The target is ribosome-binding factor A from Geobacter sp., a bacterial protein that helps the small ribosomal subunit mature. The site spans two helical stretches, a strand and nearby loops.

Target sequence: MVKRSDKVGEEIHKIISELLIKGLKDPRIGFLTITGVKMTPDLRQATVYFTVHGSDEDKKNSEAGLNSAKGYIRKEIGQALKMRFVPEVLFKYDTSLDYGQHIESILKEIGATDDGEQS

The starting design, our first baseline, is a 64-residue minibinder with two helices: QKMTFEELAREMRRKSREAIRVYERDIRENGKGLKPSEIELQKLYLKQYFMSLYRYKKRKMEEQ

Co-folded model of the target and the binder:
Amino acid sequence: MVKRSDKVGEEIHKIISELLIKGLKDPRIGFLTITGVKMTPDLRQATVYFTVHGSDEDKKNSEAGLNSAKGYIRKEIGQALKMRFVPEVLFKYDTSLDYGQHIESILKEIGATDDGEQS
Amino acid sequence: QKMTFEELAREMRRKSREAIRVYERDIRENGKGLKPSEIELQKLYLKQYFMSLYRYKKRKMEEQ
């Protein structure tokens, strides 16, 4: 059974990922990727999980940049989904390592993971 | 031997396309049961990864 909140969460995940692909203007946002979005069942809150590739300082700066861009991100969500009430957006750093092992194996196969991170 | 920003962008886009091609190969072989939305999000993760890496590397080059 697929809940409406799960479907909306997938759409928000897609929207934010596409915004990051285009690039947000805040220079504090570093090398990060969105790993998931969890919606509350009432559709009032979206928790957006992200990971940062870098130092603890990079993590803090990226979180600050995402929080500063929150209004813009909510505006884009509202326009894309035509929602009556745009959910509140919370950013949380993803401390788990459970984004797919399949994705990691692909990055390793093409030589992308360690070459970009070793320096 | 320094890359230009345009060369770096091209490299990251090439790696993104390569990663997506490998993903699509793997899905053809072992992807039975995945929803289209899951496939779309995993491809977006790969695109996001390389574009974020591009911006990170570009910033480091600008600091030099």
């Amino acid at each position: 059974m697929v809940k409406r909140s799960d479907k909306v969460g997938e759409e928000i995940h897609k929207i934010i990922s596409e915004l990051l692909i285009k690039g947000l203007k805040d220079p504090r946002i570093g090398f990060l990727t969105i790993t998931g979005v969890k919606m509350t069942p009432d559709l009032r809150q979206a928790t957006v999980y992200f990971t940062v590739h870098g130092s603890d300082e990079d993590k803090k700066n990226s979180e600050a940049g995402l929080n500063s861009a929150k209004g813009y991100i909510r505006k884009e969500i509202g326009q894309a989904l035509k929602m009556r009430f745009v959910p509140e957006v919370l950013f949380k750093y993803d401390t788990s390592l459970d984004y797919g092992q399949h994705i990691e194996s692909i990055l390793k196969e093409i030589g992308a993971t360690d070459d970009g991170e070793q320096s | 031997q320094k890359m230009t920003f345009e060369e770096l962008a091209r490299e990251m886009r090439r790696k993104s396309r390569e990663a997506i091609r490998v993903y699509e190969r793997d899905i053809r072989e072992n992807g039975k049961g995945l929803k289209p939305s899951e496939i779309e999000l995993q491809k977006l993760y790969l695109k996001q990864y390389f574009m974020s890496l591009y911006r990170y590397k570009k910033r480091k080059m600008e600091e030099q």

All structures and outcomes here come from a prediction model rather than measurement, so real binding may differ.

## Alanine 19

What does A19S do to a first-helix alanine that only grazes target I106 and I110? Predicted binding is reduced, and the model cannot place the mutant reliably. A hydroxyl may be unwelcome beside these nonpolar side chains.

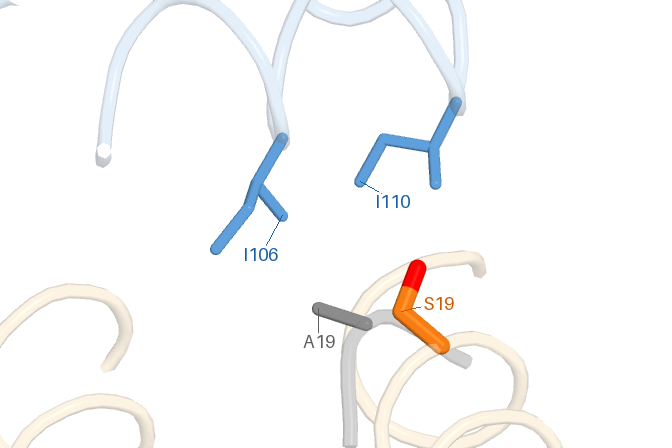
A19S near target I106 and I110, with the old side chain gray, the new one orange and target residues blue. Dashes in these pictures mark polar contacts in a single prediction; the text goes by what most predictions agree on, which may be fewer bonds.

## Leucine 53

In the binder's second helix, L53 rests on target F31. How does L53V fare? The mutant is less likely to bind, by the model, and its placement is uncertain. Valine may be too short to cover the ring.

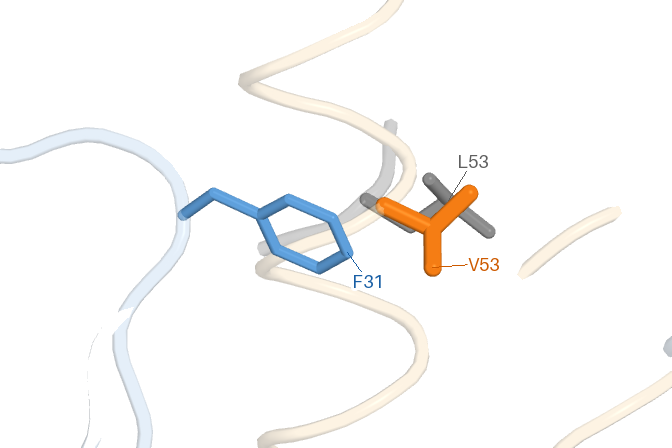
L53V beside target F31.

## Positions 40 and 53

Binder E40 lies against target K14 and forms a salt bridge with it. What if E40D joins L53V, at the F31 contact? Predicted binding falls, with no dependable pose. L53V already does this alone, so the effect of the shorter acid is unclear.

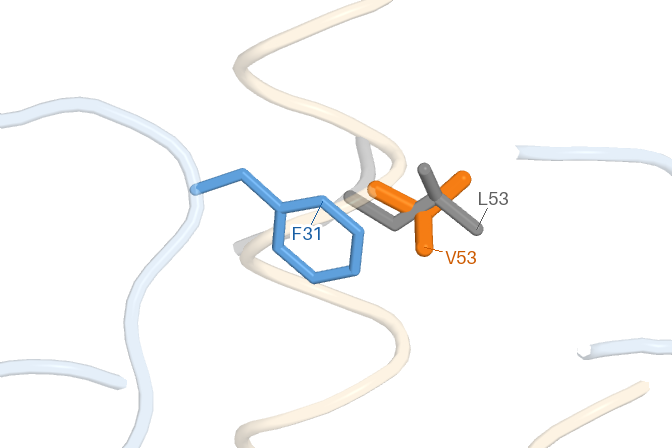
L53V laid onto the baseline's pose, with target F31.

## Positions 45 and 53

Binder Y45 touches target T33, Y99 and I103, while L53 meets F31. What follows from Y45V with L53R? Predicted binding is improved, and both mutations enter the baseline.

V45 now contacts target H13. R53 keeps F31, reaches D114 and hydrogen-bonds to the A112 backbone. Binder L44 also gains target S17 and I21, while Q48 loses some contacts. Arginine's long stem and polar tip plausibly suit this spot, but neither mutation can be credited separately.

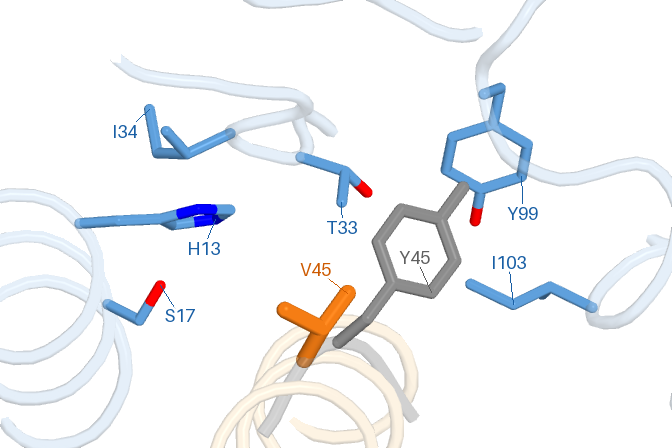
Y45V among target H13, T33, Y99 and I103.

## Leucine 44

Binder L44 now nestles among target K14, S17, E18 and I21. What is the effect of L44Q? Predicted binding drops sharply, and no reliable pose emerges. The amide probably substitutes poorly for leucine against I21 and the carbon stems of the charged residues.

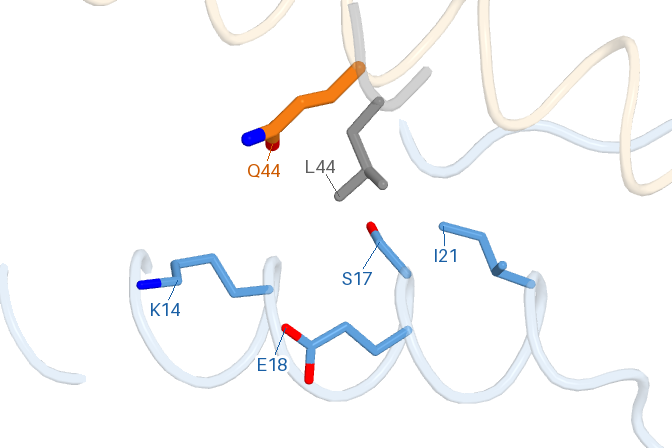
L44Q with target K14, S17, E18 and I21.

## Leucine 41

How does L41Y change a position that leans on target H13 and K14? By the model, this mutant is far less likely to bind, and it has no settled position. The rigid ring may be too bulky here.

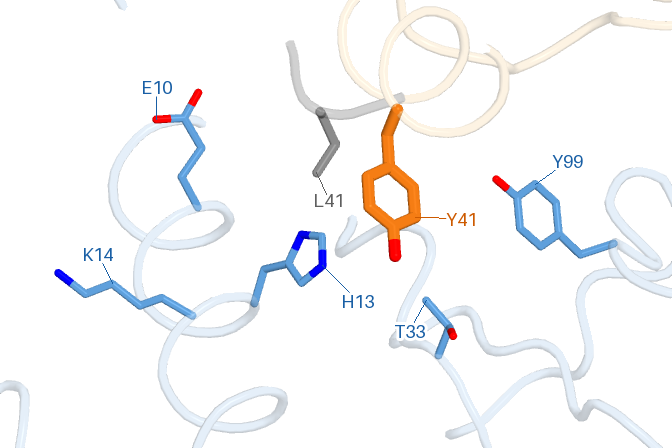
L41Y near target E10, H13 and K14.

## Glutamine 48

Binder Q48 touches target S17, L20 and I21 and hydrogen-bonds to the L32 backbone. What happens with Q48R? Predicted binding is greatly reduced, leaving the pose uncertain. Arginine is longer and charged, and its side chain cannot accept hydrogen bonds, so it likely fits this pocket badly.

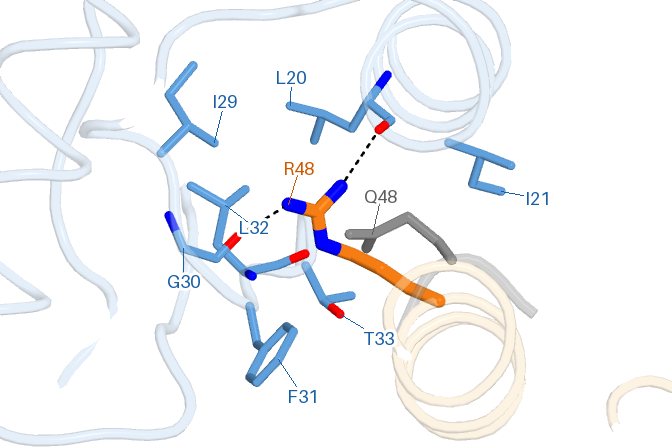
Q48R near target L20, I21, L32 and T33.

## Methionine at 44

L44M puts a different nonpolar side chain where leucine meets target K14, S17, E18 and I21. How does it compare? Predicted binding is much reduced, with no trustworthy placement. Being nonpolar seems insufficient: flexible, unbranched methionine may lack the shape needed.

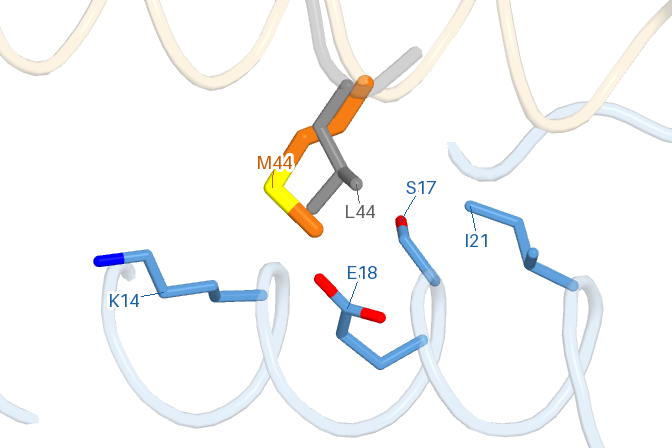
L44M with target K14, S17, E18 and I21.

## Positions 19 and 35

Binder A19 brushes target I106 and I110, and K35, in the binder's loop, lightly contacts target V2 and E10. What do A19K and K35D do together? The model finds the mutant less likely to bind.

K19 reaches target L107, A112 and T113 and forms a salt bridge with D114, while D35 has no lasting contact. The pose shifts, pulling binder E18 off target I110 and binder V22 off I106 and E109. Those losses may outweigh the gains, though either mutation could be responsible.

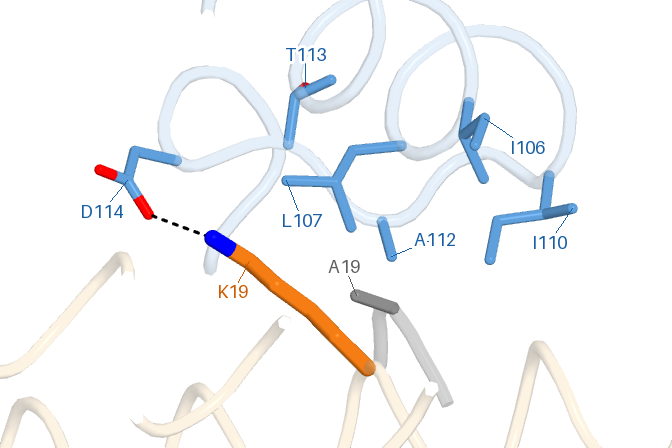
A19K with target I106, I110, A112 and D114.

## Aspartate 26

Binder D26, on the first helix, hydrogen-bonds to target H102. What does lengthening it with D26E do? Predicted binding improves, so this mutant becomes the baseline.

E26 keeps the bond, despite sitting near the like charge of target E109. Binder L46 gains target I106 and Y49 gains I103, while F50 loses A112. The extra reach may let the helices settle more snugly.

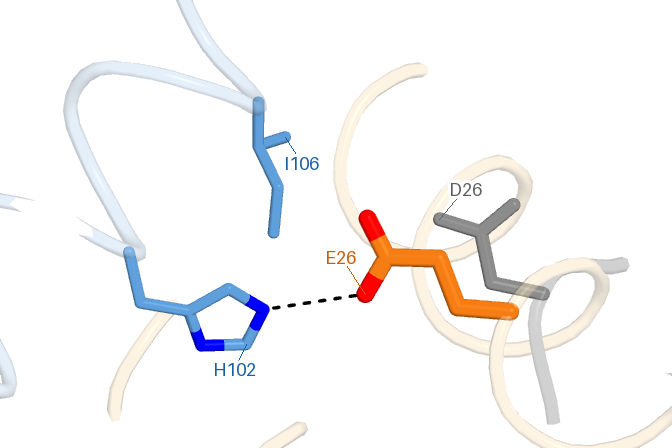
D26E with target H102 and I106.

## Serine 37

Binder S37 hydrogen-bonds to target E10. How does the larger hydroxyl-bearing residue of S37Y fare? The mutant is much less likely to bind, by the model. Y37 keeps the bond and lies against E10, but binder K35 loses its salt bridge to that residue. Crowding is possible, though the contacts hardly explain so large a drop.

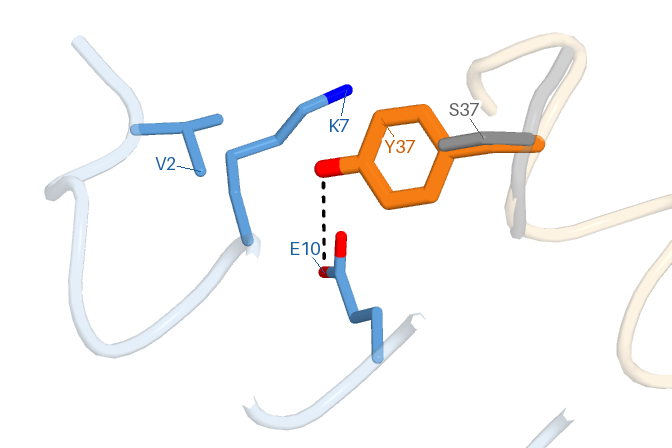
S37Y near target V2, K7 and E10.

## Isoleucine at 44

What about L44I, which rearranges the leucine touching target K14, S17, E18 and I21? Predicted binding is essentially unchanged, and the baseline keeps leucine. I44 retains only K14 and E18, and binder Q48 loses its bond to the target I34 backbone. Given the glutamine and methionine results, a compact, branched, nonpolar shape seems to be what counts.

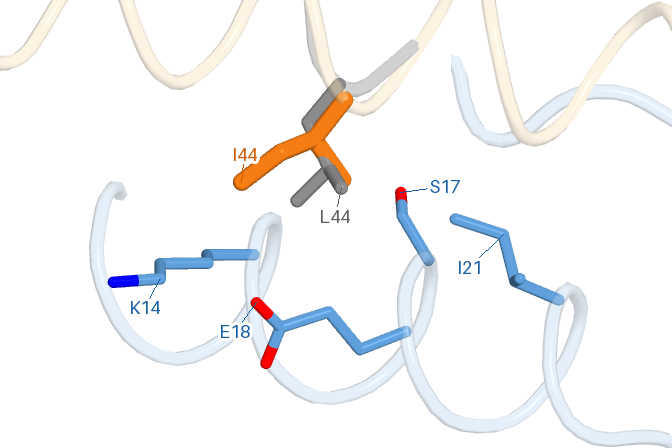
L44I with target K14, S17, E18 and I21.

## Arginine 59

Binder R59 skims the target loop at P27, I29 and G30. What does trimming it with R59A do? The mutant is about as likely to bind, by the model, and is not adopted. A59 makes no steady contact, suggesting that the arginine adds little, although a new salt bridge from binder R53 to target E117 could compensate.

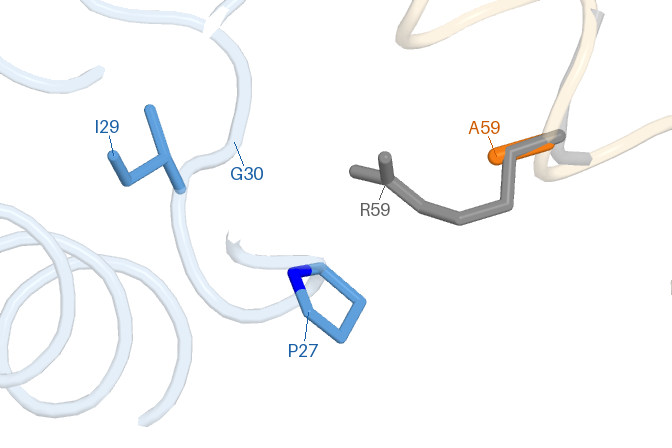
R59A near target P27, I29 and G30.

## Lysine 47

Binder K47 lies against target I21. Does K47R make a difference? Predicted binding stays level, so lysine remains. R47 only grazes I21, which suggests that close packing here matters little.

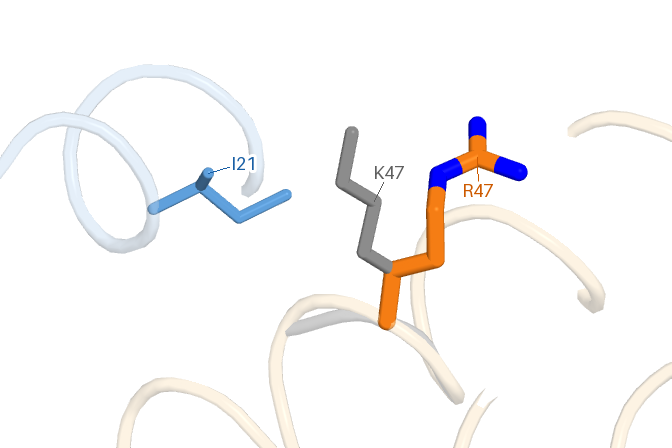
K47R beside target I21.

## Asparagine at 47

What if K47N removes the charge from that same contact with target I21? Predicted binding is again about unchanged, and the baseline stands. N47 still touches I21, and binder R55 picks up target G23. Neither length nor charge appears essential at 47.

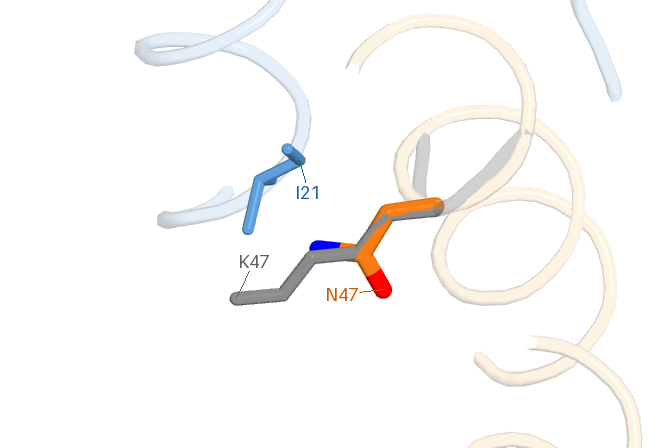
K47N beside target I21.

## Positions 22 and 48

Binder V22 sits on target I106 and E109. Q48 contacts target S17, L20 and I21 and bonds to the L32 and I34 backbone. What comes of V22K with Q48T? Predicted binding falls steeply, and the model finds no convincing pose. Lysine brings charge to a nonpolar contact, and threonine is probably too short to reach the strand, but their effects cannot be separated.

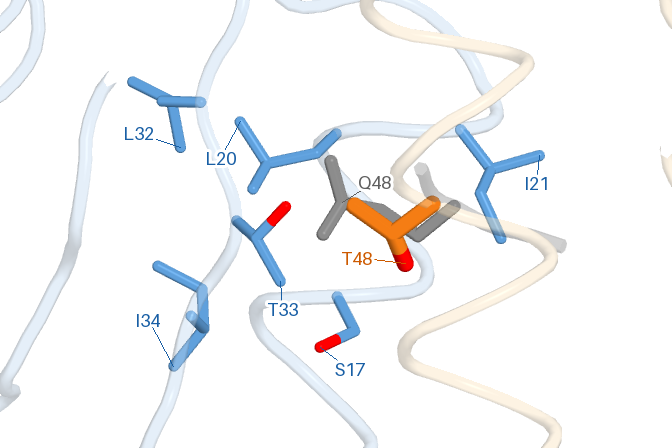
Q48T with target S17, L20, I21, L32 and I34.

## Lysine 15

Binder K15, on the first helix, touches target A112. How does K15L fare? By the model, the mutant is more likely to bind, and it is carried forward. L15 keeps A112 and adds target I110, probably because leucine covers this nonpolar patch better than a charged lysine does.

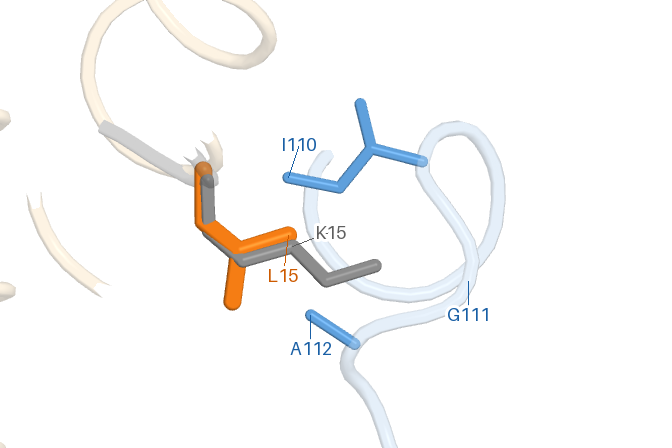
K15L with target I110, G111 and A112.

## What this target wants

The best design carries K15L, D26E, Y45V and L53R. Its predicted binding is greatly improved over the start, and the model is confident of the interface.

Final sequence: QKMTFEELAREMRRLSREAIRVYEREIRENGKGLKPSEIELQKLVLKQYFMSRYRYKKRKMEEQ

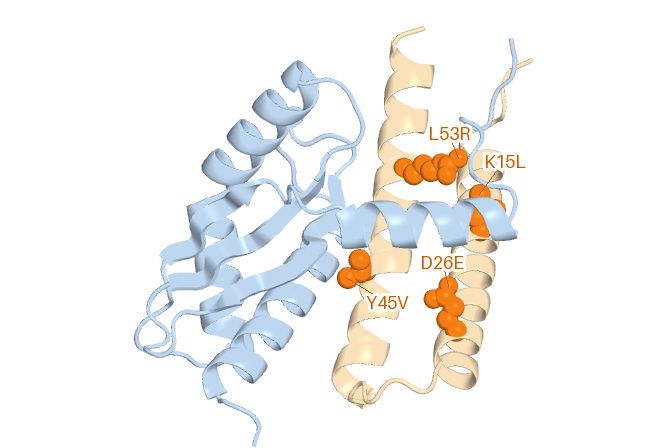
The final complex, with the target pale blue, the binder pale orange and the changed side chains as orange spheres.

Along the target's H13 to I21 stretch, the predictions favor leucine at binder position 41 and leucine or isoleucine at 44. They favor glutamine at 48, which bonds to the backbone of the target strand. Binder Y49, S52, R53 and Y56 surround target F31, with the long arginine at 53 favored in combination with valine at 45.

Around target I103 to A112, the favored surface is largely nonpolar: binder L15, V22, L46, Y49 and F50, with alanine kept at 19. At the edges, glutamate at 26 bonds to target H102 and a small serine at 37 bonds to target E10. Binder positions 47 and 59 appear tolerant.

The predictions argue against tyrosine at 37 or 41, glutamine or methionine at 44, arginine at 48, serine at 19 and valine at 53. A19K with K35D and V22K with Q48T are also disfavored, though only as pairs.